A tryptophan near the end of the target's chain offered a broad aromatic face to the binder. It belonged to a helical, largely hydrophobic site, bordered by charged residues, on an XRE family transcriptional regulator. The starting design was a 66-residue minibinder that laid its second and third helices across this site. None of the binders was made or tested: the structures were computed, and every effect on binding is a prediction.

Target sequence: MSKFATKAAGNMFCQARYEAAKFNERLSSREGAAEELGVDRTRLARIELGSVTPYPEEVLLMADIYRAPELKGNYCREMCPLGKGMPKIENQDIDRIALRALCSFRKINEAKELLLDITADGVITEDEKPDLEKIINTLNEVNEVTQNLKNWIEKSLK

Starting binder sequence: DESRRAFERIAELLRRDFGDHPDLRRLAELFREAAENAPPEEQSDEYGFGFFMLSVAYDEAVRARQ

Modelled complex:
């Protein structure tokens, strides 16, 4: 662990680099990683400490060289105001992705029955808006799981 | 049932085109087991959802190959 382990350890680019070091030892150090990426070592250090936001082109390089496609979506989500609300991409094994998908789907079945109850009289009331929010949240969960499946496919089949 | 047949068709396409990947086989098996263990009146919907998820996986796998 480097002397910056606590702060850098929470940084997605630093974490992705350390994971990539398992298949490419040159990525274990910022010097080696900077050479692989074609970026300045000091700039990479600032990116990993959160002092500077990387350019999108640098994120593409990191995603490719670190074999971490999740960096692309998570960069948009966390470091760009336009990406607020996008789903978080996490590295999960295929079993967990499948189980989360099934759980979310079964919540949709519950939400479907709730929606039918809400619209039975053809009017959506203020009392029914919290139930509609539950339905929307369930759909957002399915979207998140779908994006995580796509990320897993890209990461595992490259 | 048509949902089951659609599911098994996409699962076979995954196996045929990407079948040396044990995790894709496991993905299909997990959704198949969920549908088979569901109450009979829910099985068509469970197979339909499995078909949707395997179709997403197949489409993304094709794109990743390019």
């Amino acid at each position: 662990m480097s002397k910056f382990a606590t702060k850098a350890a929470g940084n997605m680019f630093c974490q992705a680099r350390y994971e990539a070091a398992k298949f490419n030892e040159r990525l274990s150090s910022r010097e080696g990683a900077a050479e692989e990426l074609g970026v300045d070592r000091t700039r990479l250090a600032r990116i990993e400490l959160g002092s500077v936001t990387p350019y999108p082109e640098e994120v593409l390089l990191m995603a490719d060289i670190y074999r971490a496609p999740e960096l692309k979506g998570n960069y948009c989500r966390e470091m760009c105001p336009l990406g607020k609300g996008m789903p978080k991409i996490e590295n999960q094994d295929i079993d967990r992705i499948a189980l989360r998908a099934l759980c979310s789907f079964r919540k949709i079945n519950e939400a479907k029955e709730l929606l039918l109850d809400i619209t039975a009289d053809g009017v959506i009331t203020e009392d029914e808006k919290p139930d509609l929010e539950k339905i929307i949240n369930t759909l957002n969960e399915v979207n998140e799981v779908t994006q995580n499946l796509k990320n897993w496919i890209e990461k595992s089949l490259k | 049932d048509e949902s089951r047949r659609a599911f098994e068709r996409i699962a076979e396409l995954l196996r045929r085109d990407f079948g040396d990947h044990p995790d894709l086989r496991r993905l299909a098996e997990l959704f198949r087991e969920a549908a088979e263990n569901a109450p009979p009146e829910e099985q068509s919907d469970e197979y339909g959802f499995g078909f949707f998820m395997l179709s997403v996986a197949y489409d993304e796998a094709v794109r990743a190959r390019q």

The tryptophan was the target's W152. All target residues discussed here are numbered 94 or higher, so lower numbers always belong to the binder. Each candidate was built on the best design so far, called the reference, and compared with it.

One would have expected the first candidate, F31L, to bind more weakly than the starting design. In helix 2, the ring of F31 had rested against the target's A98, A101 and L102. Leucine kept no lasting contact, and although M53 settled onto A101, H21 left W152. In this setting the smaller side chain apparently could not span the same gap.

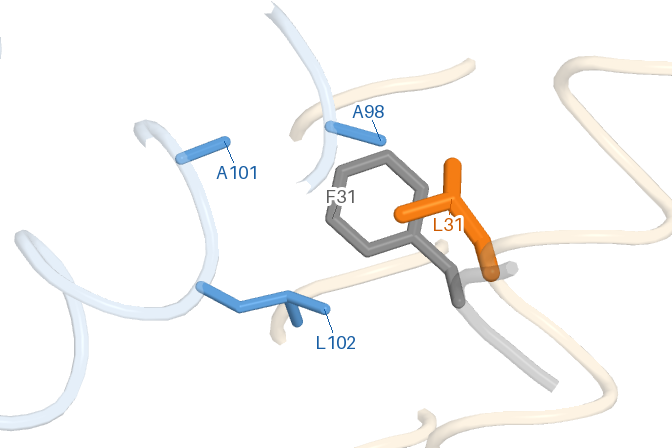
F31L beside the target's A98, A101 and L102, with the old side chain in gray, the new one in orange and the target's residues in blue. Each close-up shows one of several predicted models, with close polar atoms joined by dashes; the text follows the consensus of the predictions, so the two can differ.

For D45N, in helix 3, the predicted outcome was a loss of affinity. Aspartate had grazed the target's F105 and K112, whereas asparagine grazed only F105. Elsewhere F18 reached L157 and H21 lost W152. Since the two side chains are nearly the same shape, the negative charge near the lysine may have been what mattered.

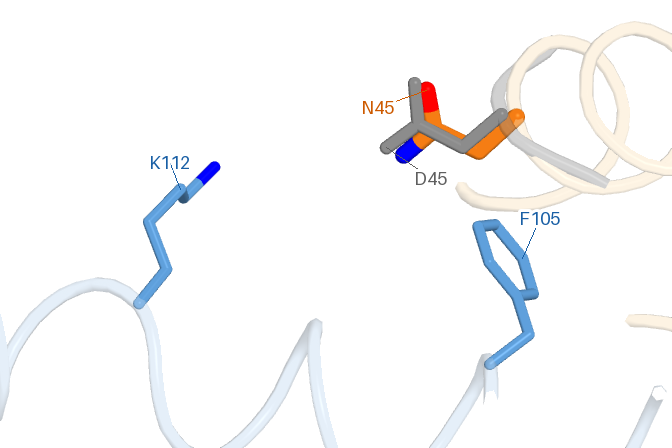
D45N with the target's F105 and K112.

The L24W candidate was set against the reference, and its computed binding was inferior. Leucine, in helix 2, had only skimmed the target's W152, I153 and L157. Tryptophan pressed against them, and L27 gained L149, but H21 lost W152 and L157 while E46 lost F105. The large ring seems to have taken its place at a neighbor's expense.

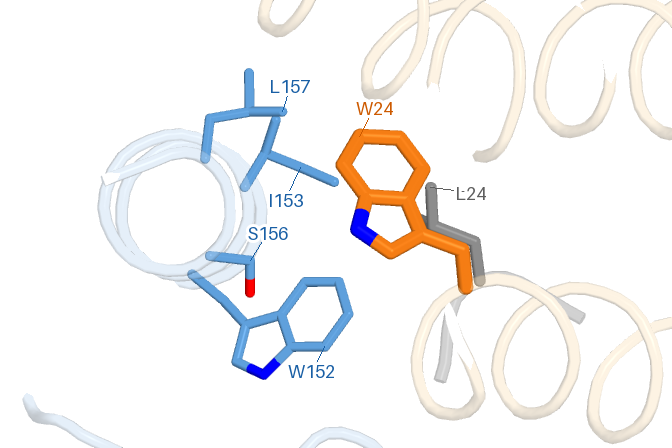
L24W among the target's W152, I153, S156 and L157.

Grafting R26N onto the reference loosened its predicted grip. From helix 2, arginine had lain along the target's D95 and formed a salt bridge with it. Asparagine, shorter and neutral, held on to nothing, and the contacts of H21 with W152 and L30 with A98 also went. The charge pair probably helped secure this edge of the interface.

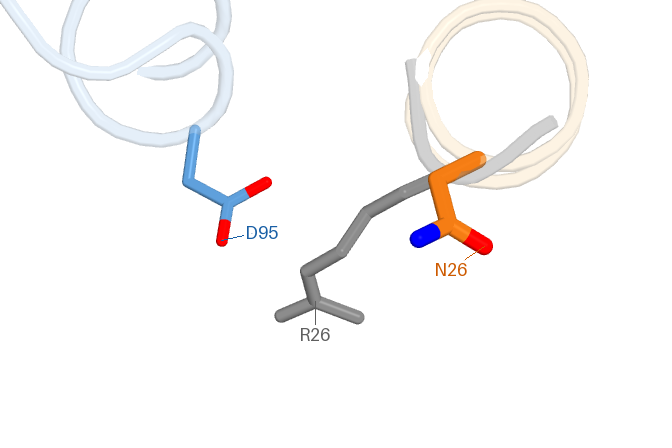
R26N and the target's D95.

The binder was next altered by M53E, and its modelled grip became far weaker. Methionine, in helix 3, had made only light contact with the target's A101, V145, T146 and L149. With glutamate, no reliable bound arrangement emerged. A likely reason is the cost of stripping water from a carboxylate in mostly nonpolar surroundings, which even a lightly touching position can incur.

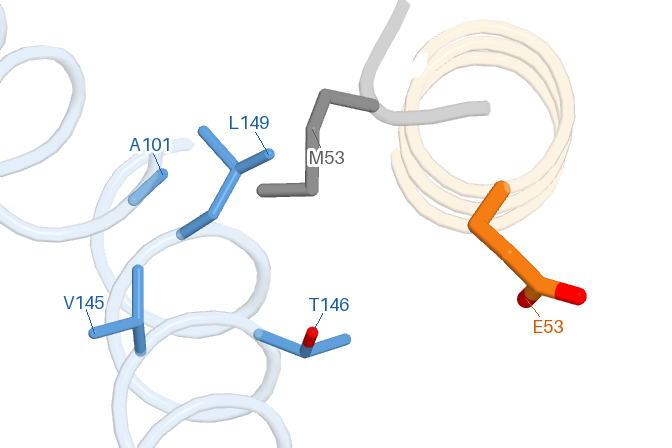
M53E, laid onto the earlier design's pose, with the target's A101, V145, T146 and L149.

The V56A candidate would be expected to bind far more weakly than the reference. One turn farther along helix 3, valine had nestled against the target's T146, L149 and K150. The alanine version could not be placed on the target with confidence. Removing two methyl groups presumably left a hollow in a closely fitted part of the interface.

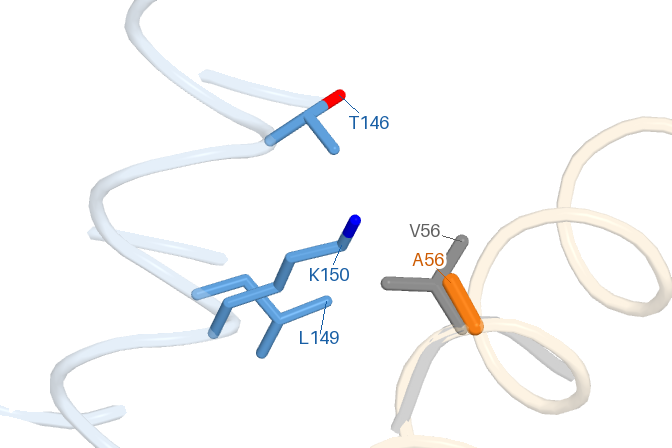
V56A with the target's T146, L149 and K150.

For L27F, the prediction was a gain of affinity. Leucine, in helix 2, had contacted only the target's I94; phenylalanine kept that contact and extended to A98 and L149. Around it, L24 met W152, M53 met A101 and A57 met L149, although V56 lost T146. The ring appeared to fill spare hydrophobic space between the target's helices. This candidate became the reference.

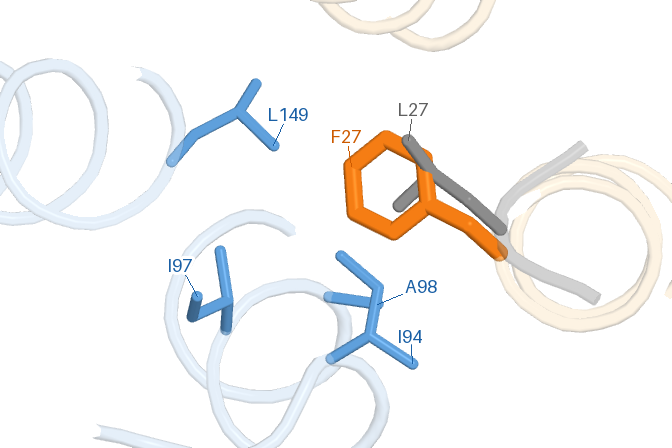
L27F among the target's I94, I97, A98 and L149.

When A34I was compared with the new reference, its predicted binding was far inferior. Both side chains at this helix 2 position touched the target's L102. With isoleucine, however, R26 lost its packing against D95, F31 lost A101 and F49 lost L102, while L24 gained L157 and V56 regained T146. The branched side chain may have acted as a wedge where the helices needed to approach closely.

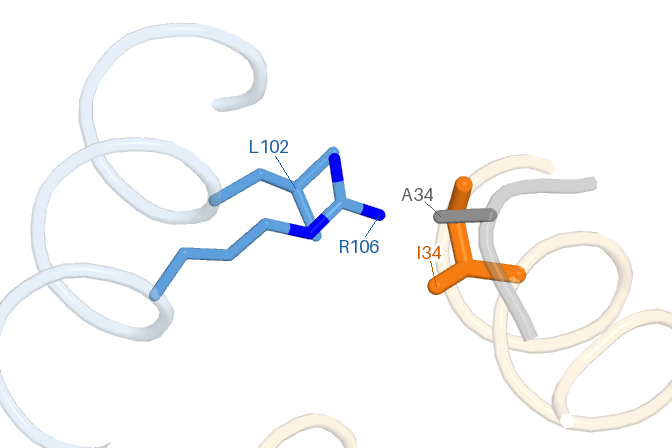
A34I beside the target's L102 and R106.

Introducing A64V improved the modelled grip. Near the end of helix 3, alanine had just brushed the target's E154, L157 and K158. Valine sat firmly against E154 and K158, and the neighboring R63 formed a salt bridge with E154. Charged side chains have nonpolar stems, which plausibly gave valine a surface to lean on. The replacement was carried forward with L27F.

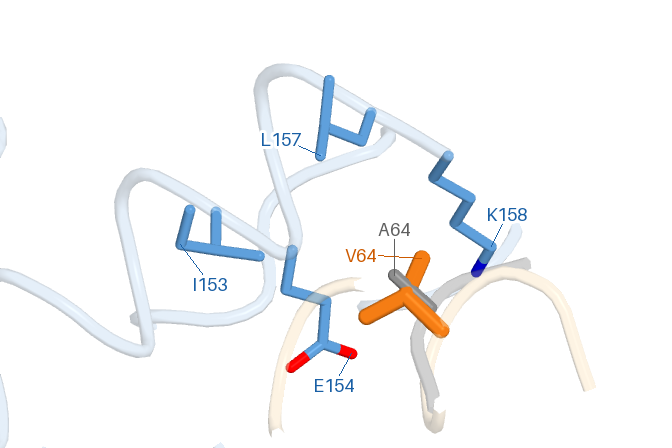
A64V with the target's I153, E154, L157 and K158.

The reference was then altered by F49Q, and its predicted grip stayed about as it was. In helix 3, phenylalanine had covered the target's A101, L102 and F105, of which glutamine kept only F105. Meanwhile F52 and M53 moved onto F105 as E46 left it, and V64 reached L157. Neighbors may thus have made up for the missing ring. The replacement was not kept.

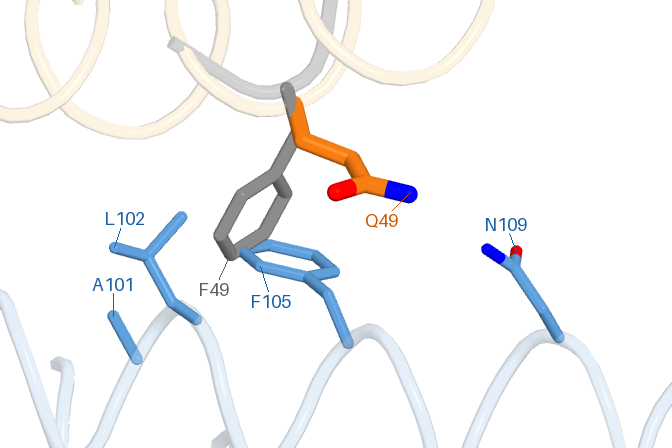
F49Q near the target's A101, L102, F105 and N109.

One would have expected A34G to bind about as tightly as the reference. Glycine gave up alanine's contact with the target's L102, which F49 also lost, but its backbone made a hydrogen bond to R106. Taken with the isoleucine result, this suggested a position that tolerated less bulk much more readily than more. Alanine stayed.

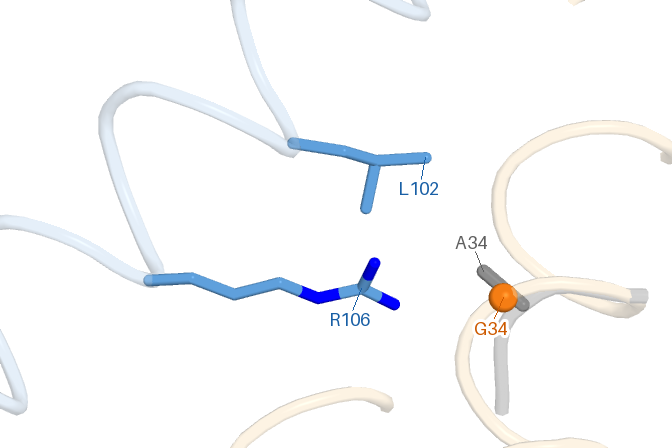
A34G beside the target's L102 and R106.

For G19P, the computed outcome was essentially no change in affinity. Neither residue, in the loop before helix 2, engaged the target consistently. The salt bridge from R63 to the target's E154 disappeared without evident cost, so it may have contributed little. The loop seemed to accept a more rigid residue, but the reference kept its glycine.

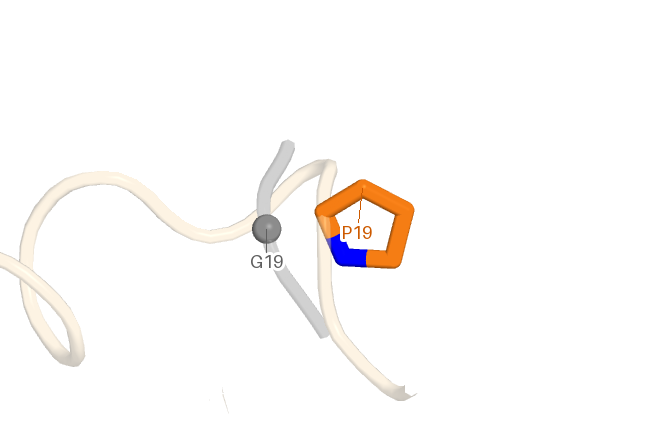
G19P in the binder's loop, with no target residue near enough to be drawn.

The A57D candidate was set against the reference, and its modelled binding was far poorer. Alanine, in helix 3, had fitted against the target's L149 and I153. Aspartate yielded no dependable complex, so its contacts could not be read. As at position 53, the probable trouble was an acid facing hydrocarbon, here perhaps compounded by lack of room.

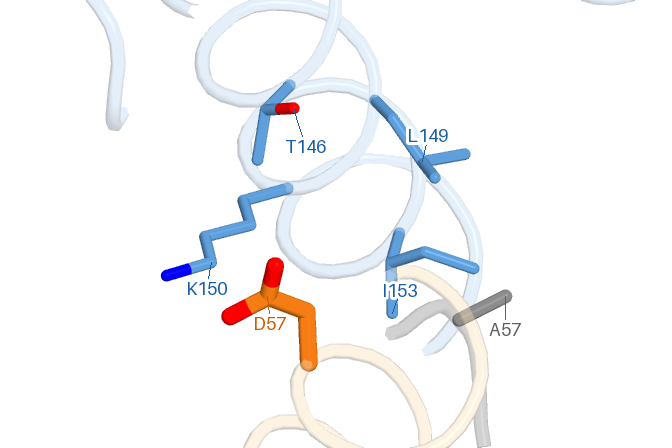
A57D, laid onto the earlier design's pose, with the target's T146, L149, K150 and I153.

Putting E46D into the reference left its predicted grip about the same. Glutamate, early in helix 3, had leaned on the target's F105 and paired with R106. The shorter aspartate lost the salt bridge and scarcely reached F105. That ion pair was apparently dispensable, perhaps because water could satisfy both charges about as well. The reference was unchanged.

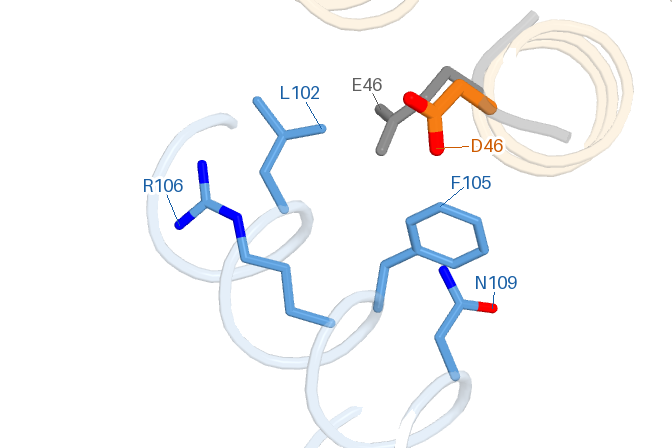
E46D with the target's L102, F105, R106 and N109.

The binder was altered by F18A, L30E and E60L together, and its computed grip was greatly loosened. F18, in helix 1, had touched the target's L157, and L30, in helix 2, had covered D95 and A98. E60, in helix 3, had lain against K150 and I153, close to the like charge of E154. No convincing bound structure remained. A new acid beside D95 was a plausible culprit, but so were the lost ring and the loss of an acid near K150, and the effects could not be separated.

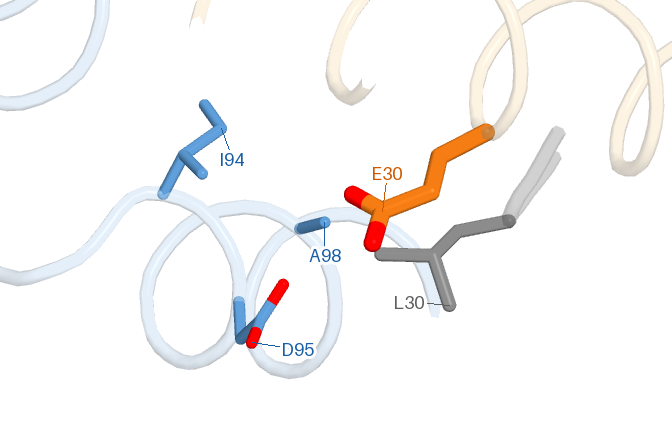
L30E with the target's I94, D95 and A98.

A candidate combining R5A, F31L and E46A would be expected to bind more tightly than the reference. Position 5, in helix 1, stayed clear of the target before and after. L31 retained L102 but not the phenylalanine's contacts with A98 and A101, and A46 touched F105 without the salt bridge to R106. Elsewhere F27 reached I97, F49 exchanged L102 for I108, and D45 formed a salt bridge with K112.

F31L alone had been unfavorable in the starting design. Here F27 already covered A98, which may have made a ring at position 31 less necessary, though the other replacements could equally have offset a cost. No single one could be credited, and all three entered the reference.

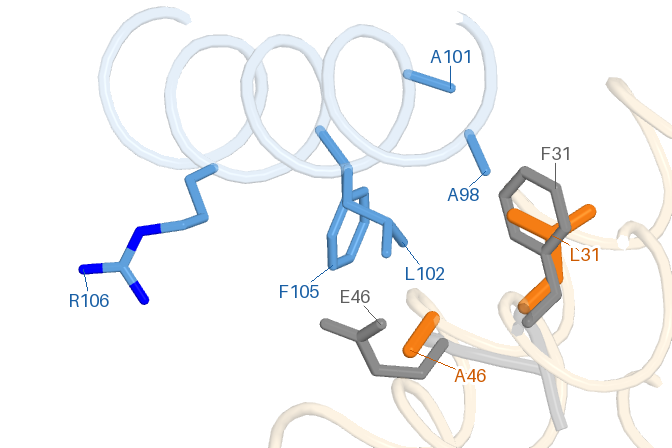
F31L and E46A with the target's A98, A101, L102, F105 and R106.

For D23L, the predicted outcome was a loss of affinity. Aspartate and leucine both lay against the target's I94 and W152, so the contacts did not explain the difference. Aspartate often stabilizes the first turn of a helix, and it may have done so for helix 2. The replacement was dropped.

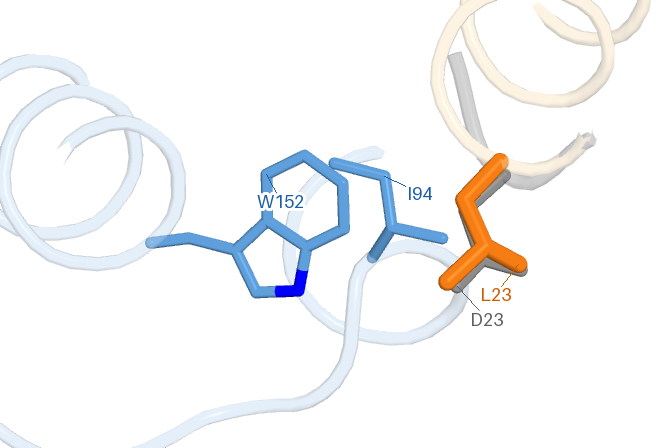
D23L with the target's I94 and W152.

The best design overall therefore carried R5A, L27F, F31L, E46A and A64V. It was predicted to bind far better than the starting design, and its interface was modelled with confidence.

Final binder sequence: DESRAAFERIAELLRRDFGDHPDLRRFAELLREAAENAPPEEQSDAYGFGFFMLSVAYDEAVRVRQ

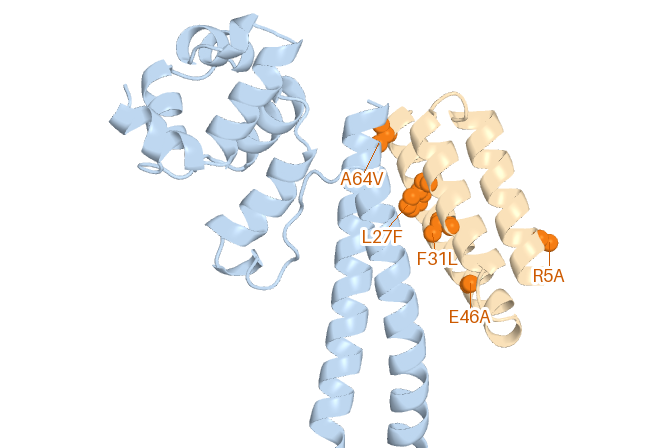
The whole final complex, with the target in pale blue, the binder in pale orange and the side chains that differ from the start as orange spheres.

Taken together, the predictions favored a hydrophobic center with side chains sized to the space available. On the binder's helix 2, that meant an aromatic ring at position 27, reaching the target's I94, I97, A98 and L149, and alanine or glycine at 34, opposite L102. L30 covered A98, while leucine at 31 served only in combination with other replacements. On helix 3, the models favored M53, V56 and A57 as nonpolar partners for the surface formed by the target's A101, T146, L149 and I153, with valine at 64 against E154 and K158.

At the margins, the predictions favored the binder's R26 opposite the target's D95, D45 near K112, and aspartate over leucine at 23 beside W152. Positions 19, 46 and 49 were more forgiving, and the salt bridges to R106 and E154 appeared optional. The changes to avoid, with the largest predicted losses among single replacements, were an acid at 53 or 57, a smaller residue at 56 and branched bulk at 34. Tryptophan at 24 was also disfavored, apparently because it displaced H21 from the target's W152 and L157.